# Binding the strand edges of a GH25 lysozyme

An exposed strand edge poses a double chemical problem: its backbone needs hydrogen-bond partners, while the side chains beside it need oily or polar neighbours to match. This site on a GH25 family lysozyme from Limosilactobacillus presents that problem to a 69-residue minibinder. All structures and binding outcomes here are computed, not measured.

Target sequence: MRNQFIDVSSYQPDTVAFFQATKAQGALGVVVKLTEGSENGSAYVNPRAAAQIRNALAVGLRVSCYHFARYTSVADAQNEARFFVKIAKQFGMYDDTLMIDDAEVHSAADYQSASLAFLQEVEALGYKNTGIYSMKSFFTGGTLNSHGFDSRKI

Starting binder: QYVFSSLDDLDEFLDEADEIIEELYGDDDEDSEIRVLIIRTKNGKVIVLVLYSFKVDNVTVFEVLAVFV

Backbone model:
Amino acid sequence: MRNQFIDVSSYQPDTVAFFQATKAQGALGVVVKLTEGSENGSAYVNPRAAAQIRNALAVGLRVSCYHFARYTSVADAQNEARFFVKIAKQFGMYDDTLMIDDAEVHSAADYQSASLAFLQEVEALGYKNTGIYSMKSFFTGGTLNSHGFDSRKI
Amino acid sequence: QYVFSSLDDLDEFLDEADEIIEELYGDDDEDSEIRVLIIRTKNGKVIVLVLYSFKVDNVTVFEVLAVFV
């Protein structure tokens, strides 16, 4: 058996039947887009997210959340994290939910610092399981440092 | 699936990943690619997943290719 999961946004269905088929194909979980940008910027919320979360859980899939990052600085990353957590809380996501930074746009000069600040703000706001996700080239090319996320000071 | 006990090998694994994917799956889909997910857990641990992604009917599917703990 393979360890598979999918992601969904407004471009994918939100029905029980879709998630039943997803599970039948061997997926164990779904990552649902919640937000993109910041509340004072793009302020995007996936209009299908609530139904996707509810229906994926109903068929026994694990659910995580993701945010599409647009941040241009550490401060902007913290604003985006606050928006992401605000919406996750409005959707009733438990505090052990995996909260993922979808970091595919090289939008900040110091992208490593901005992306780490995003994760730290999500954690400070109560979601202690976080992740950063990107294409291989961001890591091999040095935009992100894979060893720069493993230090918690305690 | 590969399992590693240290991040020291991650960069080398990523450099070789395209060859590994070709050997395991045999086919380079134009929509397939390698992604990395670094997880920071609530108990202070870091887990790195190297993911193989591909599309099925407008849905991106991820398979875990390697785990670094």

Initially, binder strand 2 pairs with the target backbone from T130 to K136, strand 4 pairs with target N3 and F5, and helix 1 rests against target K136 and T140. Each mutant is made from the incumbent, the best binder so far.

## Along the paired strands

What happens to predicted affinity when I39L/K42Q is introduced into the binder?

Prediction: It holds steady, and the starting design remains the incumbent. Leucine at strand 2 position 39 meets target L98 as isoleucine does. Glutamine at loop position 42 stays against target K128 and N129 but gives up backbone pairing with K128, apparently at little cost.

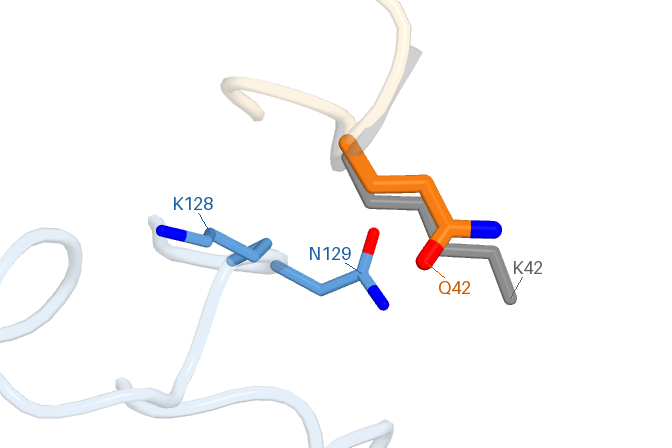
K42Q beside target K128 and N129, with the old side chain gray, the new one orange and target residues blue. Only one of the repeated predictions is pictured each time, with dashes for its possible hydrogen bonds; some don't hold up in repeat predictions, and the text doesn't count them.

Is the L10S/V59M mutant expected to bind more strongly or more weakly than the incumbent?

Prediction: Neither, so it is set aside. On strand 4, methionine takes over valine's nonpolar contacts with target I6 and F18. Helix position 10 only grazes target S146 with either side chain, while binder L14 loses touch with target T140.

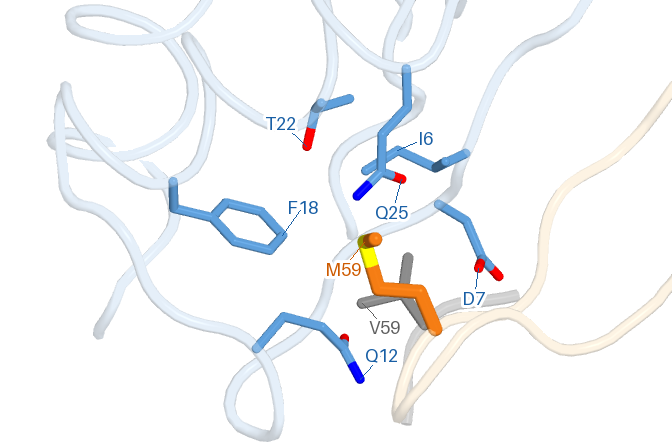
V59M with surrounding target residues, including I6 and F18.

Could L37A/N58D give the binder a tighter modelled hold?

Prediction: No, the hold stays similar and the incumbent stands. On strand 2, alanine sheds leucine's packing against target I100, G131 and Y133. Aspartate at loop position 58 loses the hydrogen bond to target Y11 but keeps its backbone bond to target Q12. The contacts do not explain why these losses are tolerated.

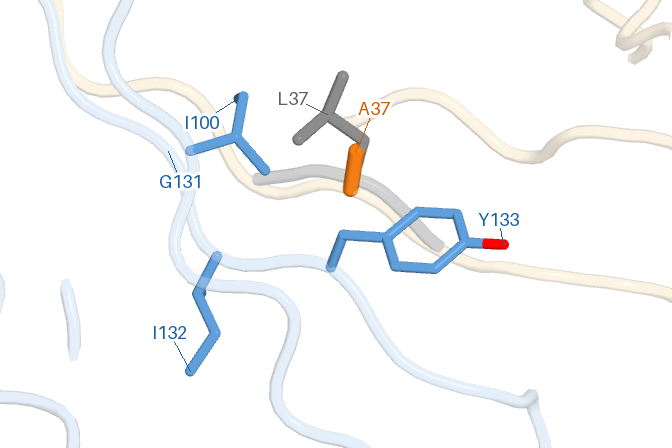
L37A near target I100, G131, I132 and Y133.

Up, down or flat: where does computed binding go after V48A/E63D?

Prediction: Up, and this mutant becomes the incumbent. Strand 3 position 48 has no lasting target contact in either form. On strand 4, the shorter aspartate keeps the hydrogen bond to target Q4 without packing against it. Elsewhere, binder T60 gains backbone pairing with target D7 and binder D11 bonds to target S146, while binder L14 loses its backbone bond to target K136. A subtle reseating may explain the gain, but neither mutation can be credited alone.

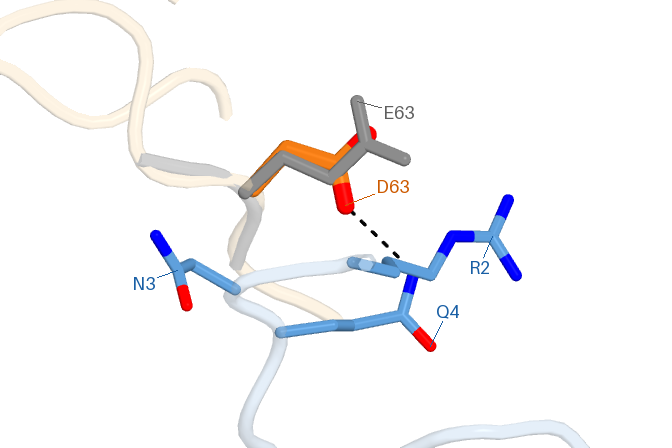
E63D alongside target R2, N3 and Q4.

## Strand 4 and the helix

Is T41Q/F62V predicted to hurt binding?

Prediction: No, it is essentially neutral, and is not kept. Strand 2 position 41 only brushes target K128 and N129 either way. Valine at 62 preserves backbone pairing and packing with target F5 but lacks the ring's reach to target I6, D7 and Y133. The ring seems dispensable, although new contacts from binder E33 and R35 may compensate.

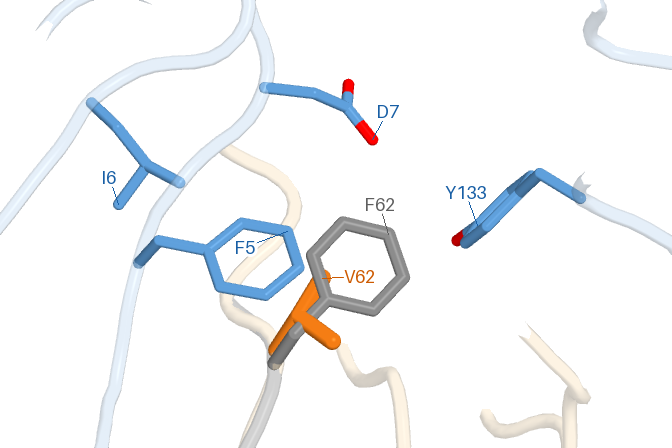
F62V facing target F5, I6, D7 and Y133.

What is the expected effect of L14F/F54W on binding?

Prediction: Negative, so the incumbent stays. Phenylalanine keeps the helix against target K136 and T140, adding contact with target F139 and a backbone bond to K136. Strand 3 position 54 still hardly reaches target Q4. However, binder D11 and D63 lose their hydrogen bonds to the target, suggesting that extra bulk disturbs the fit elsewhere.

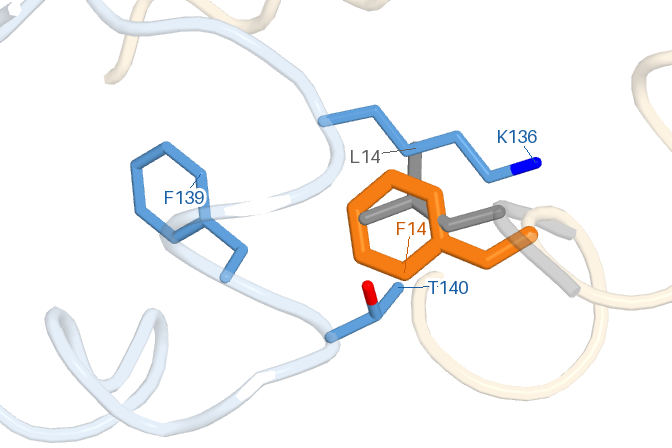
L14F next to target K136, F139 and T140.

How does predicted affinity respond to Q1M/F4Y/K42S/F62N?

Prediction: It rises, and all these mutations pass into the new incumbent. Where phenylalanine's ring only packs, asparagine at 62 hydrogen-bonds to target D7, Y133 and the F5 backbone, with strand pairing intact. An amide plausibly suits the carboxylate and hydroxyl there, though its contribution is not isolated. Methionine at 1 trades a hydrogen bond to target N3 for packing, position 4 stays off the interface, and serine at 42 keeps the backbone bonds to target K128 and N129.

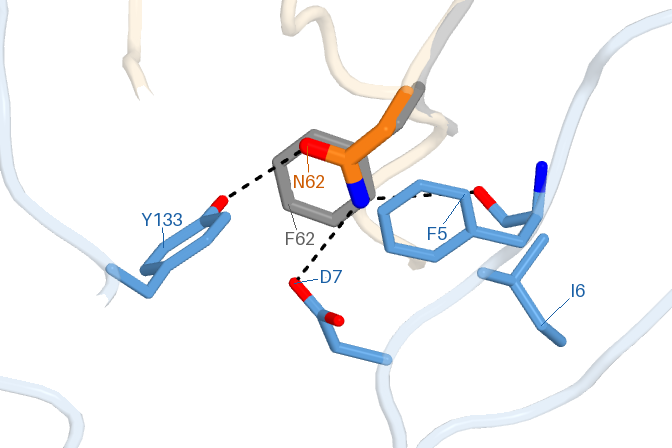
F62N among target F5, I6, D7 and Y133.

Is D8K/L14P modelled as a stronger or weaker binder than the incumbent?

Prediction: Weaker, and it is dropped. Loop position 8 merely skims target H147 with either charge. Proline at 14 still meets target K136 and T140 and adds a backbone bond to K136, so the local contacts do not explain the decline. Lacking an amide hydrogen, proline may destabilize the helix.

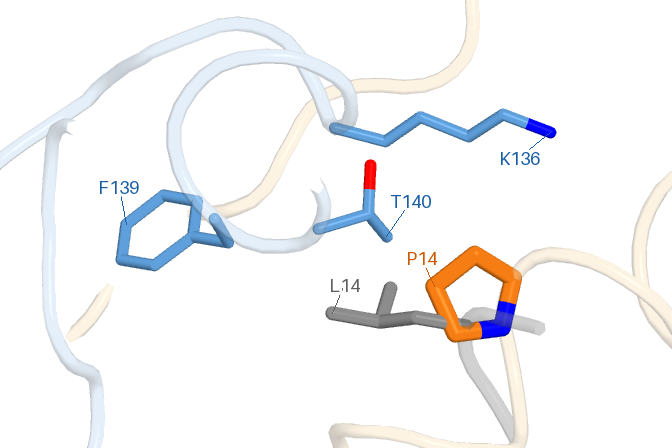
L14P near target K136, F139 and T140.

## Strand 2 and its neighbours

Might L10H/I34A tighten the predicted hold on the target?

Prediction: No, the hold loosens, and the incumbent remains. Histidine at 10 replaces packing against target S146 with a hydrogen bond. Alanine at 34 retains backbone pairing and contact with target K136, but neighbouring binder R35 loses target S134, and binder M1 loses target N3. Alanine may support the strand less well than a beta-branched residue, though histidine could share the blame.

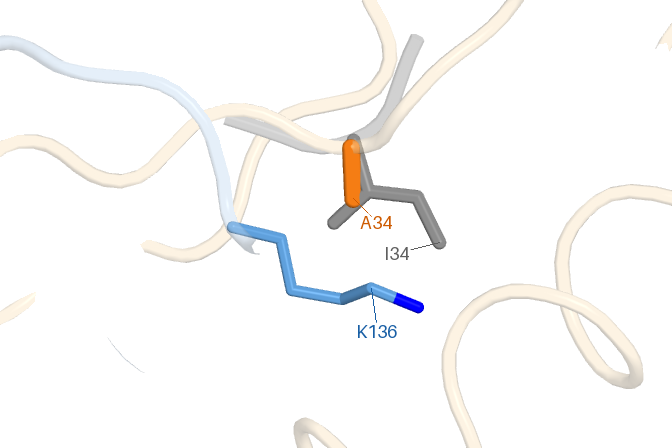
I34A beside target K136.

Does computed binding go up, go down or stay flat after R35N/I38E/I39L/L51R?

Prediction: Far down, and the mutant is discarded. Asparagine at 35 forfeits the salt bridge to target E104. Glutamate at 38 keeps its backbone pairing but abandons packing with target F139, S146 and F149, and brings negative charge near target D150. On strand 3, arginine at 51 loses leucine's contacts with target F5 and Y133. Charge probably suits these aromatic patches poorly. I39L, tolerated earlier and still touching target L98, is the least likely cause.

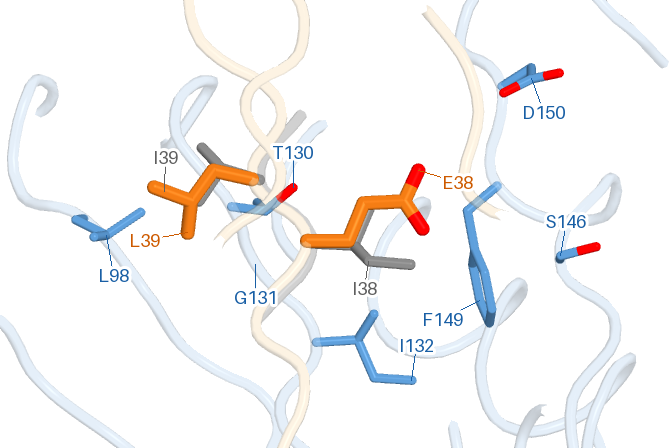
I38E/I39L amid target residues including L98, I132, F149 and D150.

## Strand 4 and the preceding loop

Should S53V/V64I be expected to harm binding?

Prediction: No, it is about neutral, leaving the incumbent in place. Strand 3 position 53 remains at the fringe of target Y133. Isoleucine at 64 keeps its pairing with target N3 and also reaches target F5. Binder L10 and D11 lose contact with target S146, perhaps offsetting the added packing.

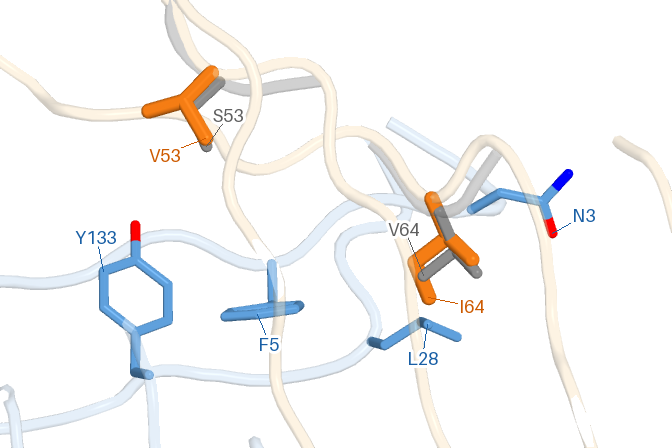
S53V/V64I with target N3, F5, L28 and Y133.

What verdict describes the predicted effect of N58G/V64I on binding?

Prediction: Neutral, and neither mutation is kept. Glycine loses asparagine's hydrogen bond to target Y11 while preserving the backbone bond to target Q12, again suggesting that this side chain matters little. Here isoleucine at 64 simply reproduces valine's contacts with target N3.

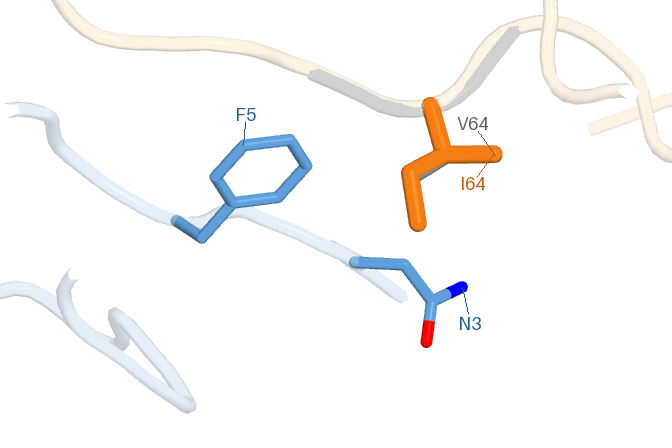
V64I beside target N3 and F5.

## The ends of strand 2

What becomes of modelled affinity with I34W/R35W/R40S/V61Y?

Prediction: It falls sharply, so the incumbent stands. Serine at 40 retains backbone pairing with target T130 but loses arginine's salt bridge to target E123, packing with L119 and bond to the F149 backbone. Tryptophan at 35 touches target E104 without pairing with its charge. Tryptophan at 34 keeps the contacts with target K136, and tyrosine at 61 gains target I6 and Q25. Removing the arginines is a likely cause, though neither is tested alone.

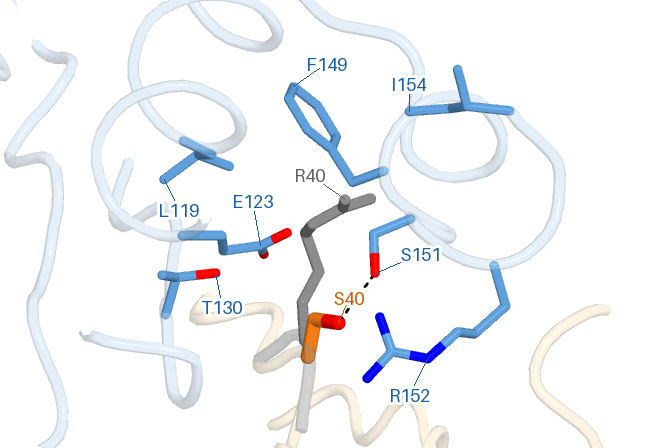
R40S with target residues including L119, E123, T130 and F149.

Is the I34V/T41E mutant a stronger or weaker predicted binder?

Prediction: It is about on par with the incumbent, which stays. Valine, beta-branched like isoleucine, maintains pairing and packing with target K136. Glutamate at 41, like threonine, scarcely touches target K128 and N129, and forms no salt bridge with the lysine.

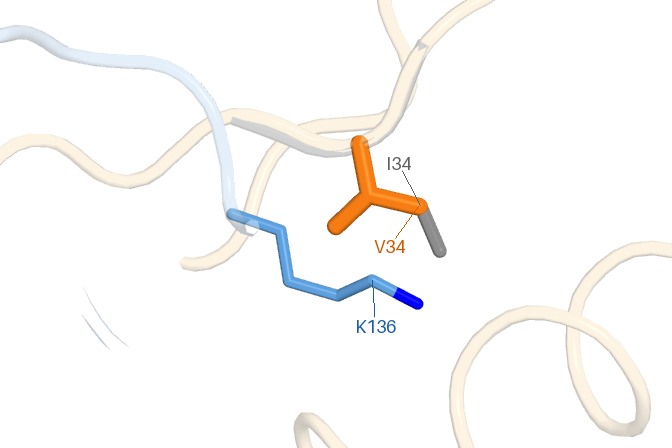
I34V next to target K136.

Could L14S/D18S/I39N/R40K strengthen the computed hold?

Prediction: No, the hold is looser, and the mutant is dropped. On the helix, serine at 14 loses target T140, and serine at 18 loses the salt bridge to target K136. Asparagine at 39 exchanges packing against target L98 for hydrogen bonds to target N129 and T130. Lysine at 40 still pairs with target E123 but misses target L119 and F149. Charge alone may not replace arginine, although any of these mutations could contribute.

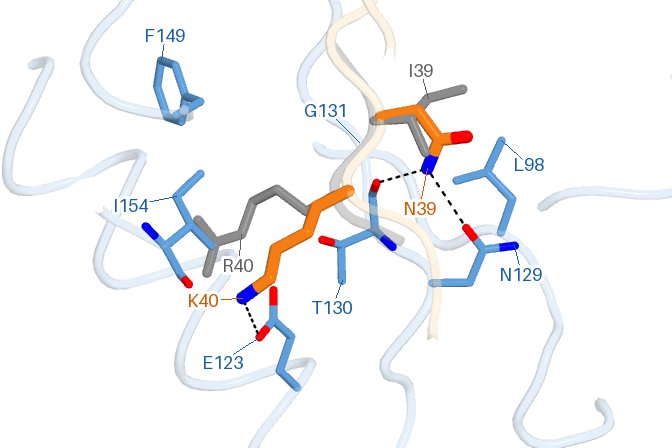
I39N/R40K near target residues including L98, E123, N129, T130 and F149.

Is predicted binding up, down or flat after I20V/I34V?

Prediction: Flat, with no change of incumbent. Helix position 20 makes no persistent target contact before or after. Valine at 34 again preserves the contacts with target K136, suggesting that isoleucine's extra carbon is unnecessary.

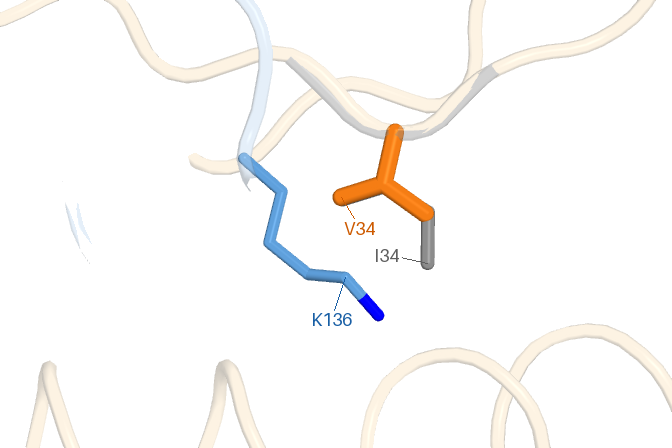
I34V alongside target K136.

## Across the helix and sheet

Does L14D/N62L hurt modelled binding?

Prediction: Yes, binding suffers, and the mutant is set aside. Aspartate at 14 forms a salt bridge with target K136 but loses target T140, and binder D18 loses its own bridge to that lysine. Leucine at 62 keeps backbone pairing with target F5 and rests against target Y133, but cannot supply asparagine's side-chain hydrogen bonds. This fits a polar preference at 62 without proving it.

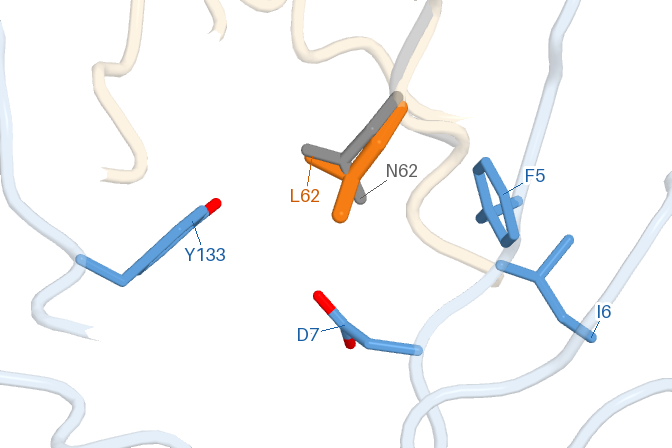
N62L facing target F5, I6, D7 and Y133.

How is L7P/D15K/E33Q/V46A expected to affect binding?

Prediction: Negatively, so none is carried forward. Proline at loop position 7 gains contact with target K153, and alanine at strand 3 position 46 adds a backbone bond to target D150. Yet position 15 loses its faint contact with target T140, position 33 leaves target M135, and binder S42 loses its backbone bonds to target K128 and N129. These scattered losses may outweigh the gains.

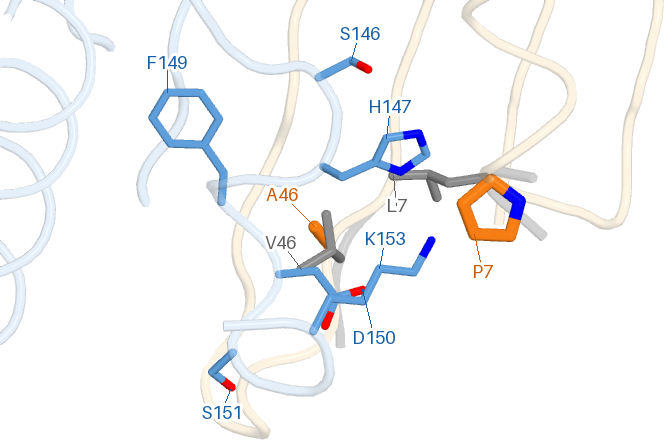
L7P/V46A among target residues including S146, H147, D150 and K153.

What happens to computed affinity when the binder carries V36Y/L37R?

Prediction: It falls steeply, and the incumbent stays. On strand 2, tyrosine at 36 keeps valine's contacts with target S134 and F139 and adds K136. Arginine at 37 still touches target I100 but trades G131 and Y133 for F5. Since alanine is tolerated here, burying a charge among nonpolar residues, or crowding from the tyrosine, seems a likelier cause than losing leucine.

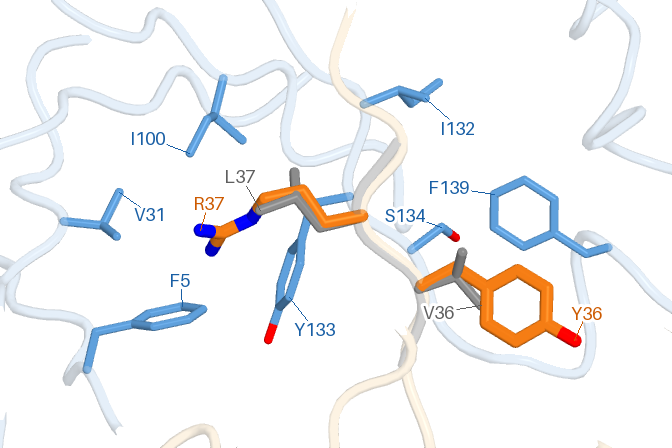
V36Y/L37R with target residues including F5, I100, Y133, S134 and F139.

## The whole interface

The best design overall carries Q1M/F4Y/K42S/V48A/F62N/E63D. It is predicted to bind better than the start, and its interface is modelled with confidence.

Final binder: MYVYSSLDDLDEFLDEADEIIEELYGDDDEDSEIRVLIIRTSNGKVIALVLYSFKVDNVTVNDVLAVFV

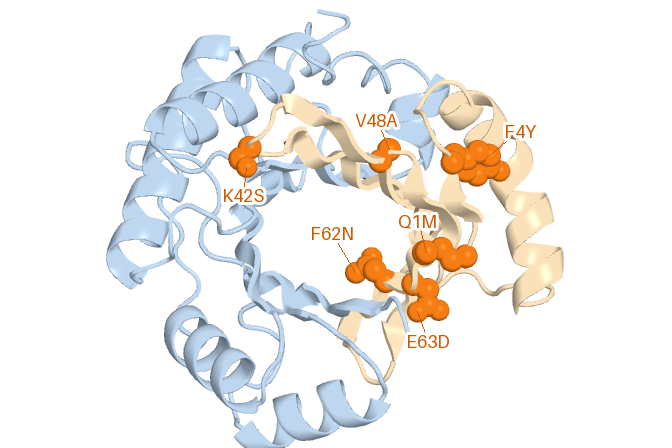
The final complex, with the target pale blue, the binder pale orange and side chains that differ from the start as orange spheres.

The predictions favor a binder that pairs with both target strands, through the backbones of binder positions 34, 36, 38 and 40 on one side and 60, 62 and 64 on the other. Side-chain preferences are inferences, since mutations always arrive together.

The favored polar residues are arginines at 35 and 40 facing target E104 and E123, aspartate at 18 facing target K136, and asparagine at 62 bonding to target D7 and Y133. The favored nonpolar residues are moderate in size: leucine at 14 and 51, isoleucine or valine at 34, valine at 36, isoleucine at 38, and isoleucine or leucine at 39. Binder positions 41, 42, 58, 59 and 64 tolerate the substitutions tried.

The predictions argue against replacing binder L14. The steepest predicted losses accompany charges at binder positions 37, 38 or 51, bulky aromatics at 34 to 36, and replacement of the arginines with uncharged residues.